Fitting a minibinder to a Gardnerella M23 family peptidase

How does a small protein grip a surface that is both oily and charged? This site on a Gardnerella M23 family peptidase mixes a loop tryptophan and hydrophobic strands with lysines and arginines, so a partner must cover nonpolar surface without stranding a charge. All structures and binding changes here are computed predictions, not observations.

Target sequence: MLWPVKHVRILRPFDPPEKPWMAGHRGVDLEAKEGTKLFAPANGIISFAGVVAHKNVVSIKHGSITSTFEPAKTFLSVGESVKRGQLIGSVSRGSDHCDNSCVQWGLKKDKRHYEDPAIKASMRRIVWKPIK

Starting binder sequence: NIKLRLLDREVSKFMEEIIDRVEKIVKEEGIKPDSPEAEILMKKVKKEITSRYFKALNKLGLDKNDPKLIKFLEEIIKNFKKYFYFDLLQ

Predicted structure:
Amino acid sequence: MLWPVKHVRILRPFDPPEKPWMAGHRGVDLEAKEGTKLFAPANGIISFAGVVAHKNVVSIKHGSITSTFEPAKTFLSVGESVKRGQLIGSVSRGSDHCDNSCVQWGLKKDKRHYEDPAIKASMRRIVWKPIK
Amino acid sequence: NIKLRLLDREVSKFMEEIIDRVEKIVKEEGIKPDSPEAEILMKKVKKEITSRYFKALNKLGLDKNDPKLIKFLEEIIKNFKKYFYFDLLQ
């Protein structure tokens, strides 16, 4: 996957909770101001865009895994296909934990299973080229 | 401390029960994360978590005015709210 922002600085790392009512961090906080452009980490479909608990949220379904961005807005419609690296929207106001200086990116497989976005974005495809 | 370990056990039991009920309601009613129904359900769940927590404190003879125990309840509700809006309803 690609990082969803052009200039990557992790302000708060991934730290998933053991149980739904326990402390944790279900994604990474990336340094970003309101208006910072957001790009699709992988091919997918816009699966959600709206206000949830007073925050703007955008989600992209990448097959069995879903990216979620908060606070974020999109100019695309729910159901619209996106390509890896495509501009999908921007960071909005309303962060509740970083004074409007970050966007949280989460990766979810199901209700209680998260993946570390930093690992997915840092992974490189191994290209084998035969030496002639 | 034995009483705090028993409190953790009581909290785990009622939180798993509450989560199971909430997941069923969300699935059956098709609750959307940006809906009034989500806010109504979250308020009801918060009241039930609070009620069950104070009943557990009373059962174990723990001081309901202990600031550490009040903070623990606040953290449970805060963290469940994150799960509810950003995990379960997404």
């Amino acid at each position: 996957m690609l990082w969803p922002v052009k200039h990557v600085r992790i302000l708060r790392p991934f730290d998933p909770p053991e149980k739904p009512w326990m402390a944790g961090h279900r994604g990474v906080d990336l340094e970003a101001k309101e208006g910072t452009k957001l790009f699709a980490p992988a091919n997918g479909i816009i699966s959600f865009a709206g206000v949830v608990a007073h925050k703007n949220v955008v989600s992209i379904k990448h097959g069995s895994i879903t990216s979620t961005f908060e606070p974020a807005k999109t100019f695309l419609s729910v159901g619209e296909s996106v390509k890896r690296g495509q501009l999908i929207g921007s960071v909005s106001r309303g962060s509740d934990h970083c004074d409007n200086s970050c966007v949280q990116w989460g990766l979810k497989k199901d209700k209680r299973h998260y993946e570390d976005p930093a690992i997915k974005a840092s992974m490189r495809r191994i290209v084998w080229k035969p030496i002639k | 401390n034995i009483k705090l370990r028993l409190l953790d056990r009581e909290v785990s039991k009622f939180m798993e029960e509450i989560i199971d009920r909430v997941e069923k309601i969300v699935k059956e009613e098709g609750i959307k994360p940006d809906s009034p129904e989500a806010e109504i359900l979250m308020k009801k769940v918060k009241k039930e978590i609070t009620s069950r927590y104070f009943k557990a404190l009373n059962k174990l003879g723990l001081d309901k005015n202990d600031p550490k125990l009040i903070k623990f309840l606040e953290e449970i509700i805060k963290n469940f709210k994150k799960y509810f809006y950003f995990d379960l309803l997404q």

The 90-residue binder sets helices 1 and 3 against the target's Pro20 and Trp21, while a loop and the end of helix 3 reach the target's Phe48 and Val52. Each mutant carries substitutions in the binder and is compared with the incumbent, the best design so far.

1. Is predicted binding lower or higher after p.Glu16Asp, p.Glu75Thr and p.Asn79Met? Lower. In the incumbent, binder Glu16 forms salt bridges with the target's Lys19 and Arg112, while Asn79 lies against target Trp21 and Met22, and Glu75 grazes that tryptophan. A shorter acid may fall short of its partners, but the mutant has no reliable pose to confirm this.

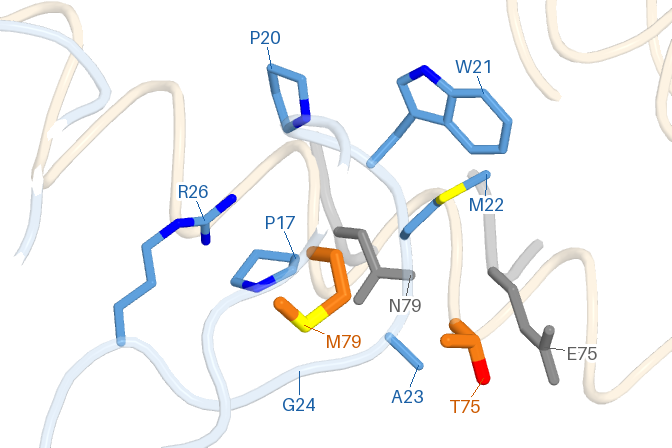
Binder substitutions p.Asn79Met and p.Glu75Thr near target Trp21 and Met22, with old side chains gray, new ones orange and target residues blue. Dashes in these pictures mark polar contacts in a single prediction; some don't hold up in repeat predictions, and the text doesn't count them.

2. Which is predicted to bind more strongly, the incumbent or p.Ser12Ala with p.Tyr85Trp? The incumbent. Its Tyr85, on helix 3, rests on the target's Val52 and Ala53; its Ser12 only brushes target Trp21. The larger ring may fit poorly, though the mutant's placement is too uncertain to tell.

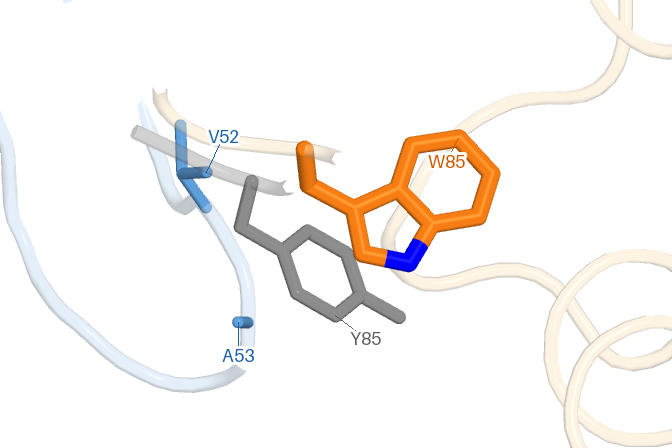
p.Tyr85Trp beside target Val52 and Ala53.

3. Should p.Asp34Ile with p.Tyr83Glu bind worse than the incumbent? Yes, the prediction is worse. The binder's loop residue Asp34 lies against target Phe48, and its Tyr83 against target Pro20. Glutamate gives up a ring suited to covering proline, a plausible cost, but no dependable pose emerges.

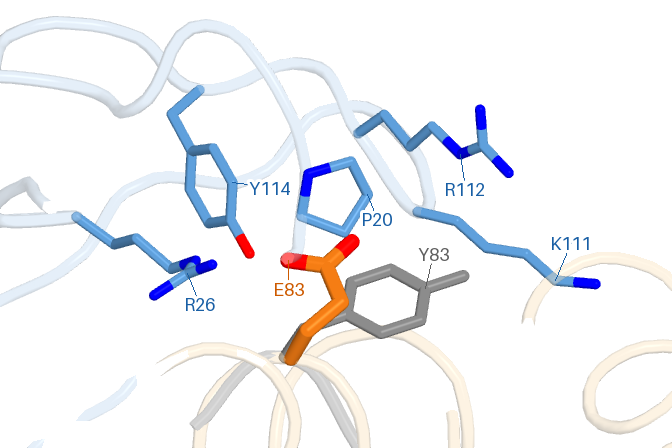
p.Tyr83Glu, laid onto the earlier design's pose, near target Pro20 and Arg112.

4. In which direction do p.Lys43Ala, p.Lys81Ser and p.Lys82Asp move predicted binding? Upward. Binder positions 43 and 81 make no lasting contact. Lys82 skirted the target's Gly24 and Arg26, and Asp82 skirts its Arg26 and Lys55. Shedding positive charge probably suits this basic surface, though no substitution is isolated. The binder's Asn79 and Asp87 gain hydrogen bonds to the backbone of target Trp21 and Arg112 respectively, and its Tyr83 now meets that arginine. All three substitutions pass into the new incumbent.

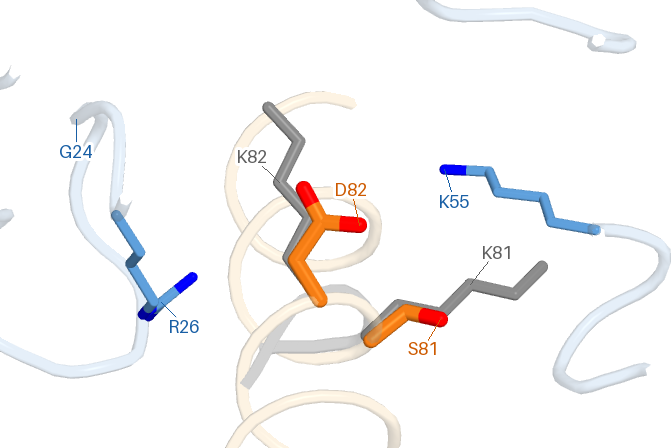
p.Lys82Asp and p.Lys81Ser with target Gly24, Arg26 and Lys55.

5. Would p.Glu23Gln with p.Gln90Tyr be expected to lose grip on the target? Yes, it loosens. The binder's terminal Tyr90 covers target Phe48, Val57 and Thr68, where glutamine made little contact. However, Gln23 trades salt bridges with target Lys111 and Arg112 for a hydrogen bond to the arginine, and binder Asp87 loses its bridge to target Lys108. The lost charge pairs may outweigh the added packing.

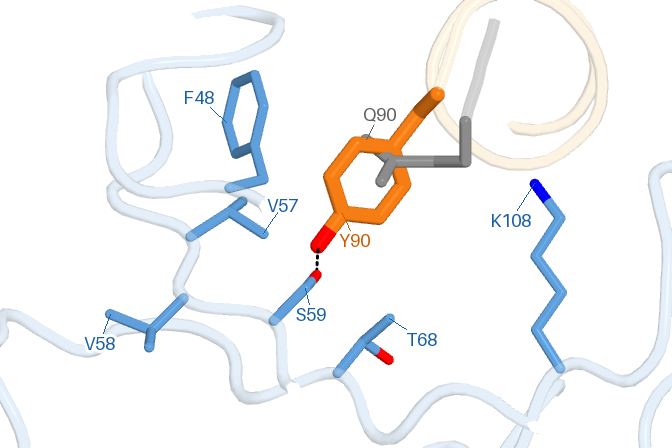
p.Gln90Tyr among target Phe48, Val57, Ser59 and Thr68.

6. Do p.Phe86Met and p.Gln90Leu lower or raise predicted binding? They raise it. Binder Phe86 lay against the target's Val52 and Glu70; flexible Met86 settles on its Val57. Leu90 rests on target Phe48, replacing a glutamine that only grazed Ser59, Thr68 and Lys108. Nonpolar chains plausibly suit these strands, even though binder Asp82 now approaches the like charge of target Asp96. The pair is carried forward, and this mutant becomes the incumbent.

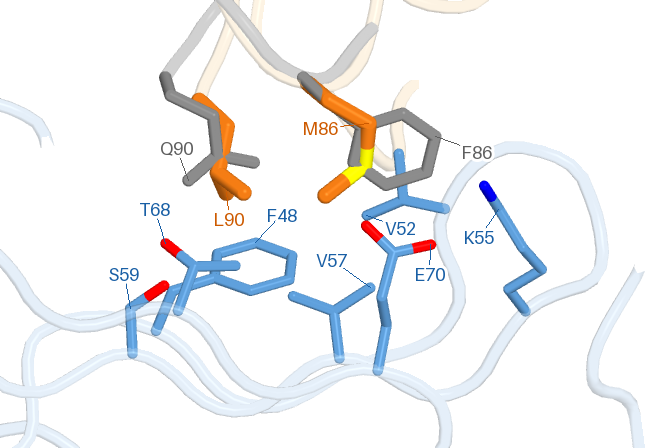
p.Phe86Met and p.Gln90Leu near target Phe48, Val52 and Val57.

7. How does a mutant with p.Leu7Phe, p.Phe54Ile and p.Tyr83Trp rank against the incumbent? The incumbent is predicted to bind more strongly. Binder positions 7 and 54 have no steady hold on the target. Trp83 keeps target Pro20 and hydrogen-bonds to the Lys111 backbone, but leaves Arg112. Binder Asp87 loses its links to the target's Arg112 backbone and Lys108 charge, and new salt bridges elsewhere apparently do not compensate.

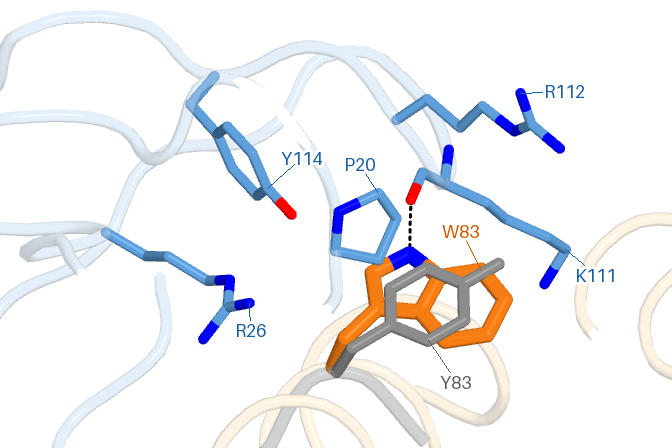
p.Tyr83Trp near target Pro20, Lys111 and Arg112.

8. Should we expect worse binding from p.Phe80Tyr with p.Asp87Pro? Yes, worse than the incumbent. Either ring at binder position 80 merely skims target Pro20 and Trp21. Pro87 nestles against the target's Arg26, Lys111 and Tyr114 and keeps a backbone bond to Lys108. It lacks the carboxylate that paired with Lys108 and bonded to Tyr114 and the Arg112 backbone, the likelier cause.

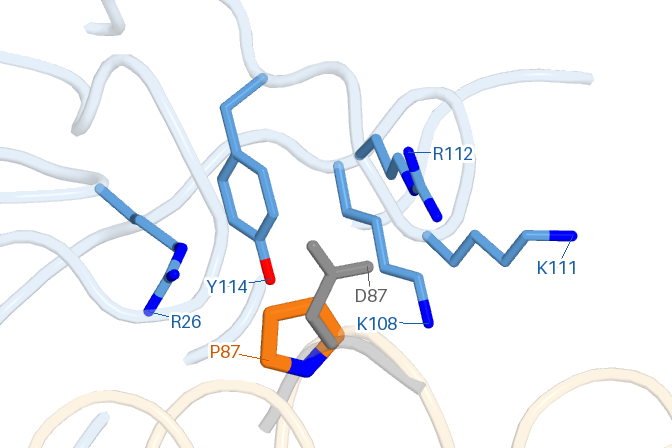
p.Asp87Pro among target Lys108, Arg112 and Tyr114.

9. Which way does predicted binding shift with p.Leu7Phe and p.Ile76Thr? Downward. Binder position 7 still makes no steady contact, and Thr76 meets target Trp21 as isoleucine did, so the contacts offer no clear explanation. A smaller, more polar side chain may cover the indole less well.

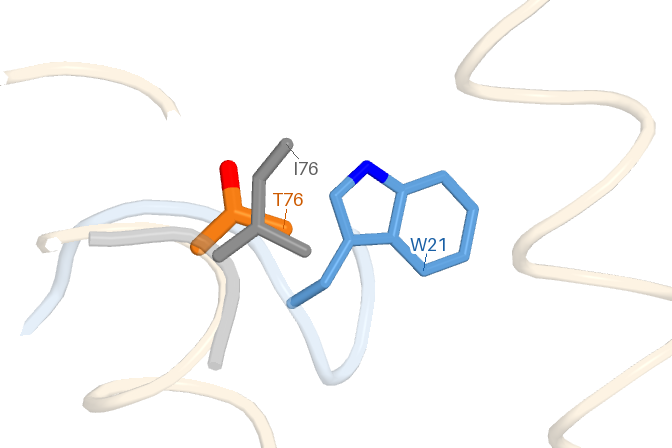
p.Ile76Thr against target Trp21.

10. Would p.Glu16Asp, p.Glu23Asn and p.Tyr85Asp loosen the modelled grip? Yes, greatly. The binder's Glu16 and Glu23 pair with target Lys19 and Arg112 respectively, and its Tyr85 covers target Val52 and Ala53. Shortening one acid, neutralizing the other and putting charge against a nonpolar patch could each hurt, but the mutant cannot be placed with confidence.

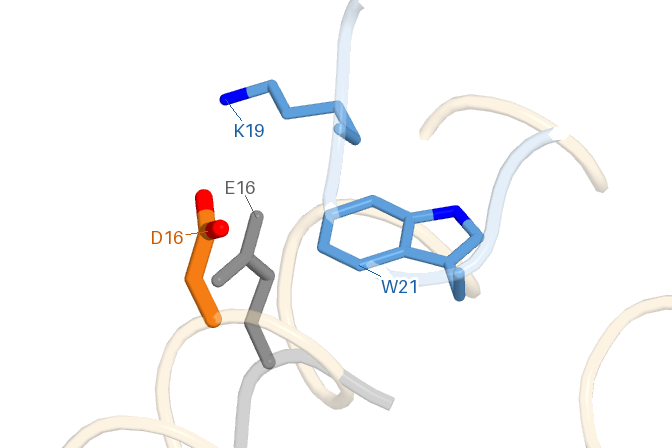
p.Glu16Asp beside target Lys19 and Trp21.

11. Is predicted binding lower or higher with p.Glu16Arg, p.Asp82Thr and p.Tyr83His? Much lower. Binder Arg16 puts a positive charge beside target Lys19, its position's former salt-bridge partner. His83 leaves the target's Pro20 and Arg112 for Arg26. Thr82 removes the like-charge pairing with target Asp96 and bonds through its backbone to Lys55, seemingly too little to offset these losses.

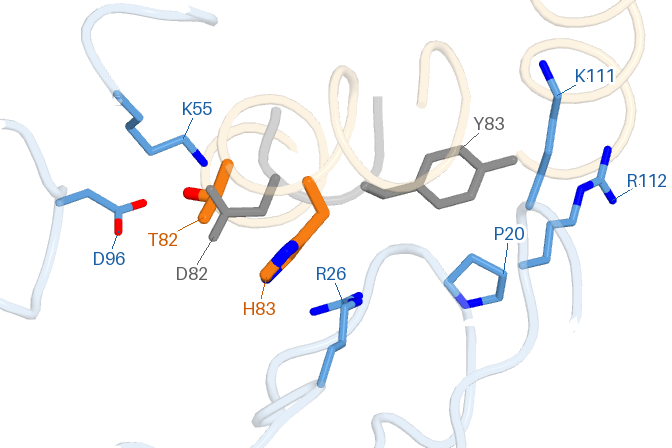
p.Tyr83His and p.Asp82Thr near target Pro20, Arg26, Lys55 and Asp96.

12. Which should bind more strongly, the incumbent or a mutant with p.Asn79Gly, p.Tyr85Phe and p.Met86Phe? The model favors the incumbent. Binder Gly79 gives up asparagine's packing and its hydrogen bond to the target's Trp21 backbone, and may also destabilize helix 3. Phe85 keeps target Val52 and Ala53, while Phe86 joins it there and abandons Val57. Changes at 79 and 86 are the readier suspects.

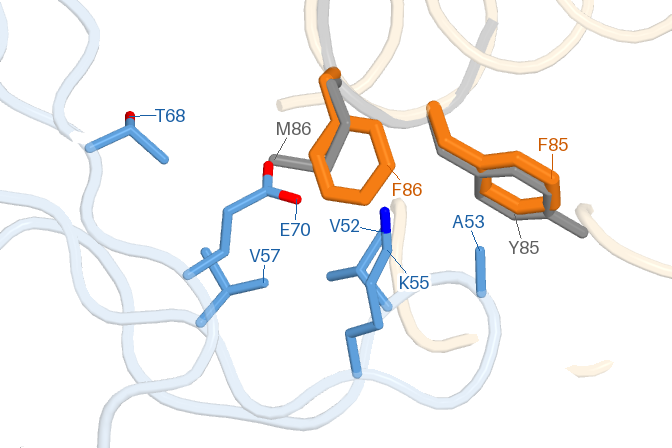
p.Met86Phe and p.Tyr85Phe near target Val52, Ala53 and Val57.

13. Are p.Ile19Ser, p.Pro33Met and p.Tyr83Trp together predicted to bind worse? Yes, far worse. Binder Ser19 hardly reaches target Pro20 and Trp21, which isoleucine covered, and the binder's Ser12 and Ile76 also lose that tryptophan. Met33 preserves contact with target Phe48 and Val52; Trp83 keeps Pro20 but not Arg112. Uncovering the target's tryptophan probably contributes.

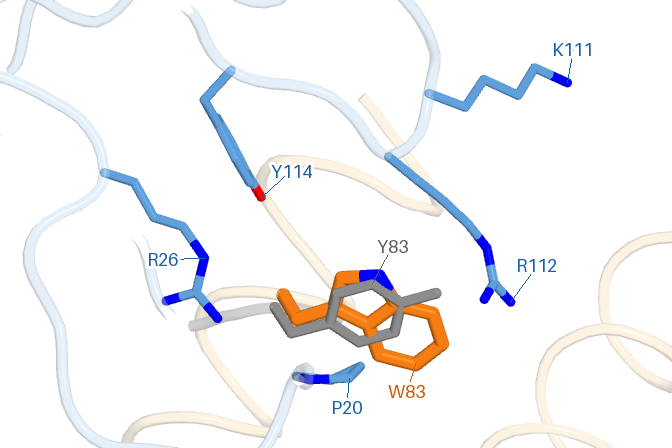
p.Tyr83Trp with target Pro20 and Arg112.

14. In which direction do p.Ser12Glu, p.Met86Phe and p.Leu90Gln take predicted binding? Downward. Binder Glu12 stays on target Trp21 and adds a salt bridge to Lys19. The other substitutions restore starting residues: Phe86 leaves target Val57 for Val52, Ala53 and Glu70, and Gln90 exchanges Phe48 packing for a hydrogen bond to Ser59. This supports the value of Met86 and Leu90 as a pair.

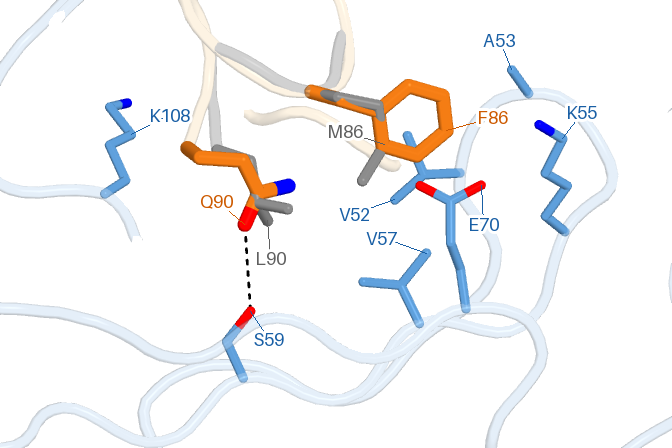
p.Met86Phe and p.Leu90Gln near target Val52, Val57 and Ser59.

15. Would p.Ile19Tyr, p.Glu23Ser and p.Asp34Glu be expected to lose grip? Yes, by a wide margin. Binder Tyr19 keeps target Pro20 and Trp21 and hydrogen-bonds to Arg112, while Glu34 adds a bond to the target's Val51 backbone. Yet Ser23 loses the Arg112 salt bridge, and the binder's Tyr83 and Asp87 also let go of that arginine, which may be the greater cost.

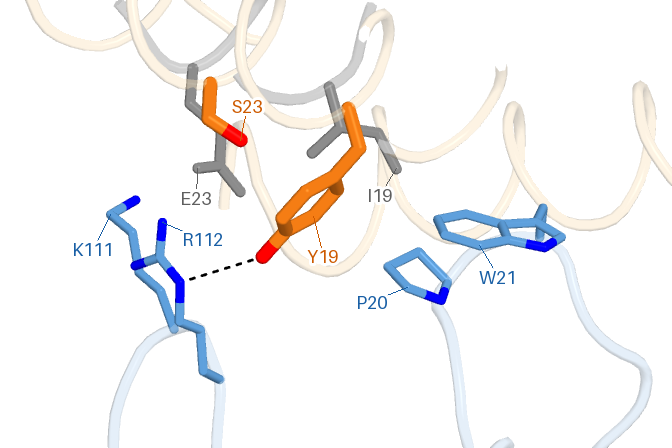
p.Ile19Tyr and p.Glu23Ser near target Pro20, Trp21 and Arg112.

16. Do p.Pro33Ser, p.Met86Arg and p.Asp87Glu leave predicted binding lower or higher? Far lower. Binder Ser33 keeps target Phe48 but loses Val52. Arg86 gives up target Val57 for a salt bridge to Glu70 and a hydrogen bond to Gln104. The longer Glu87 retains target Tyr114 but misses the Lys108 salt bridge and the Arg112 backbone. New polar partners appear a poor exchange for the original fit.

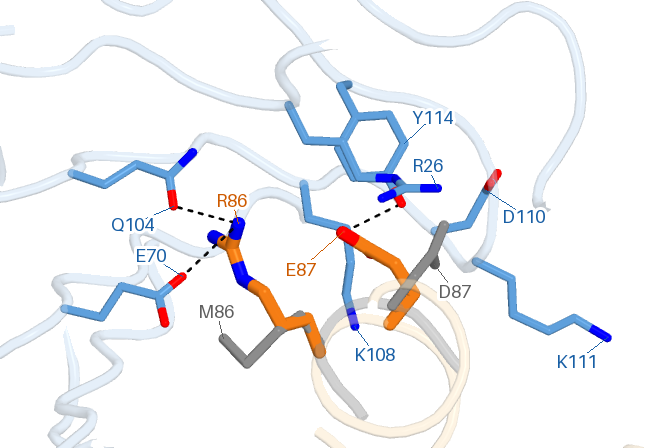
p.Asp87Glu and p.Met86Arg near target Glu70, Gln104, Lys108 and Tyr114.

17. How does p.Phe54Ile with p.Tyr83Trp rank against the incumbent? The incumbent is modelled as stronger. This repeats mutant 7 without p.Leu7Phe, so that substitution is not needed for a loss. Binder Trp83 again leaves target Arg112, and Asp87 loses its bond to that residue's backbone. Position 54, on helix 2, makes no steady contact but could affect the binder's fold.

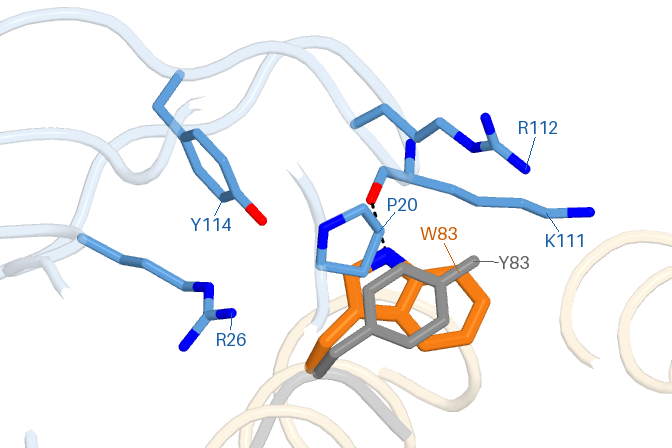
p.Tyr83Trp beside target Pro20, Lys111 and Arg112.

18. Should p.Glu16Phe, p.Ile19Tyr and p.Asp34Met bind worse than the incumbent? Yes, the prediction is much worse. Binder Phe16 still meets target Trp21 but cannot pair with Lys19. Tyr19 extends to target Arg112 and Met34 to Val51, while the binder's Tyr83 loses target Pro20 and its Pro33 loses Val52. Added bulk may displace neighbors that already fit.

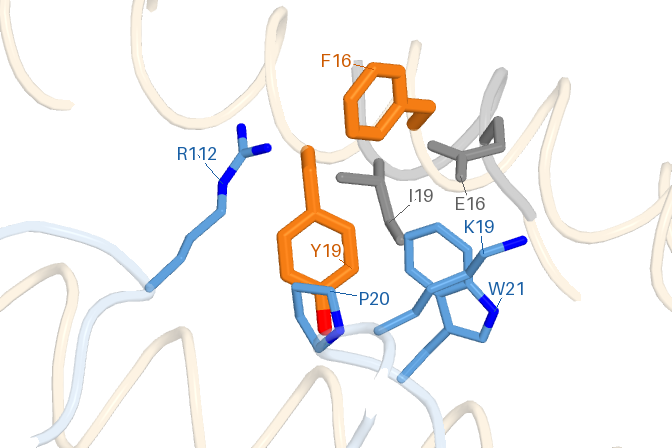
p.Ile19Tyr and p.Glu16Phe near target Lys19, Pro20, Trp21 and Arg112.

19. Which way does predicted binding go with p.Met15Ile and p.Tyr85Pro? Steeply downward. The incumbent's Met15 rests on target Trp21, and its Tyr85 on Val52 and Ala53. Proline removes that ring and may distort helix 3, although without a trustworthy pose this remains conjecture.

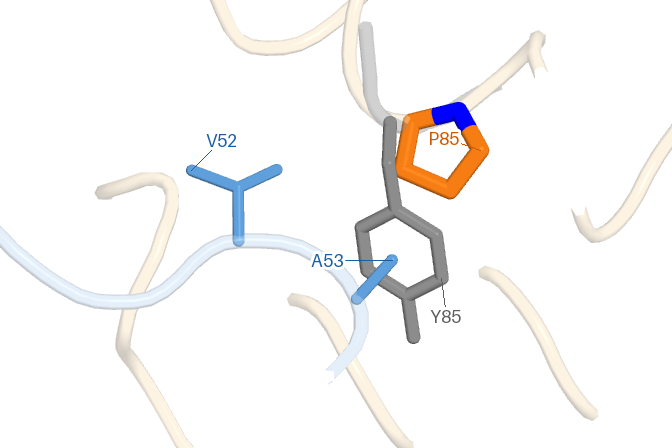
p.Tyr85Pro beside target Val52 and Ala53.

The best design is mutant 6, carrying p.Lys43Ala, p.Lys81Ser, p.Lys82Asp, p.Phe86Met and p.Gln90Leu. It is predicted to bind far better than the starting design, with a confidently modelled interface.

Final binder sequence: NIKLRLLDREVSKFMEEIIDRVEKIVKEEGIKPDSPEAEILMAKVKKEITSRYFKALNKLGLDKNDPKLIKFLEEIIKNFSDYFYMDLLL

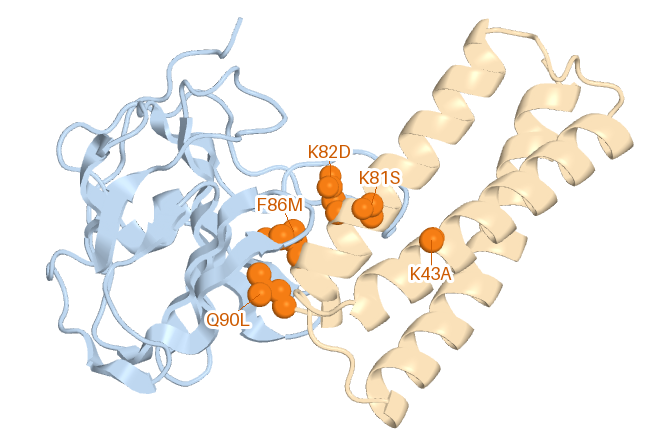
The whole final complex, with the target pale blue, the binder pale orange and side chains that differ from the start as orange spheres.

What does this target want from a binder? Since substitutions come in groups, preferences at single positions are inferences. The predictions favor enclosing the target's Pro20 and Trp21 with nonpolar surface from binder Met15, Ile19, Ile76 and Tyr83, with Asn79 bonding to the tryptophan's backbone. They also favor covering the target's Phe48, Val52, Ala53 and Val57 with binder Pro33, Tyr85, Met86 and Leu90.

The target's basic residues appear to need acids of the proper reach: binder Glu16 for target Lys19, Glu23 for target Arg112, and the shorter Asp87 for target Lys108, with bonds to Tyr114 and the Arg112 backbone. Removing the binder's lysines at 43, 81 and 82 together is also favored. The predictions argue against neutralizing or reversing those acids, shrinking the side chains around the target's tryptophan, placing charge or proline at binder position 85, and adding bulk at 19 or 83 for a new contact at the expense of existing ones.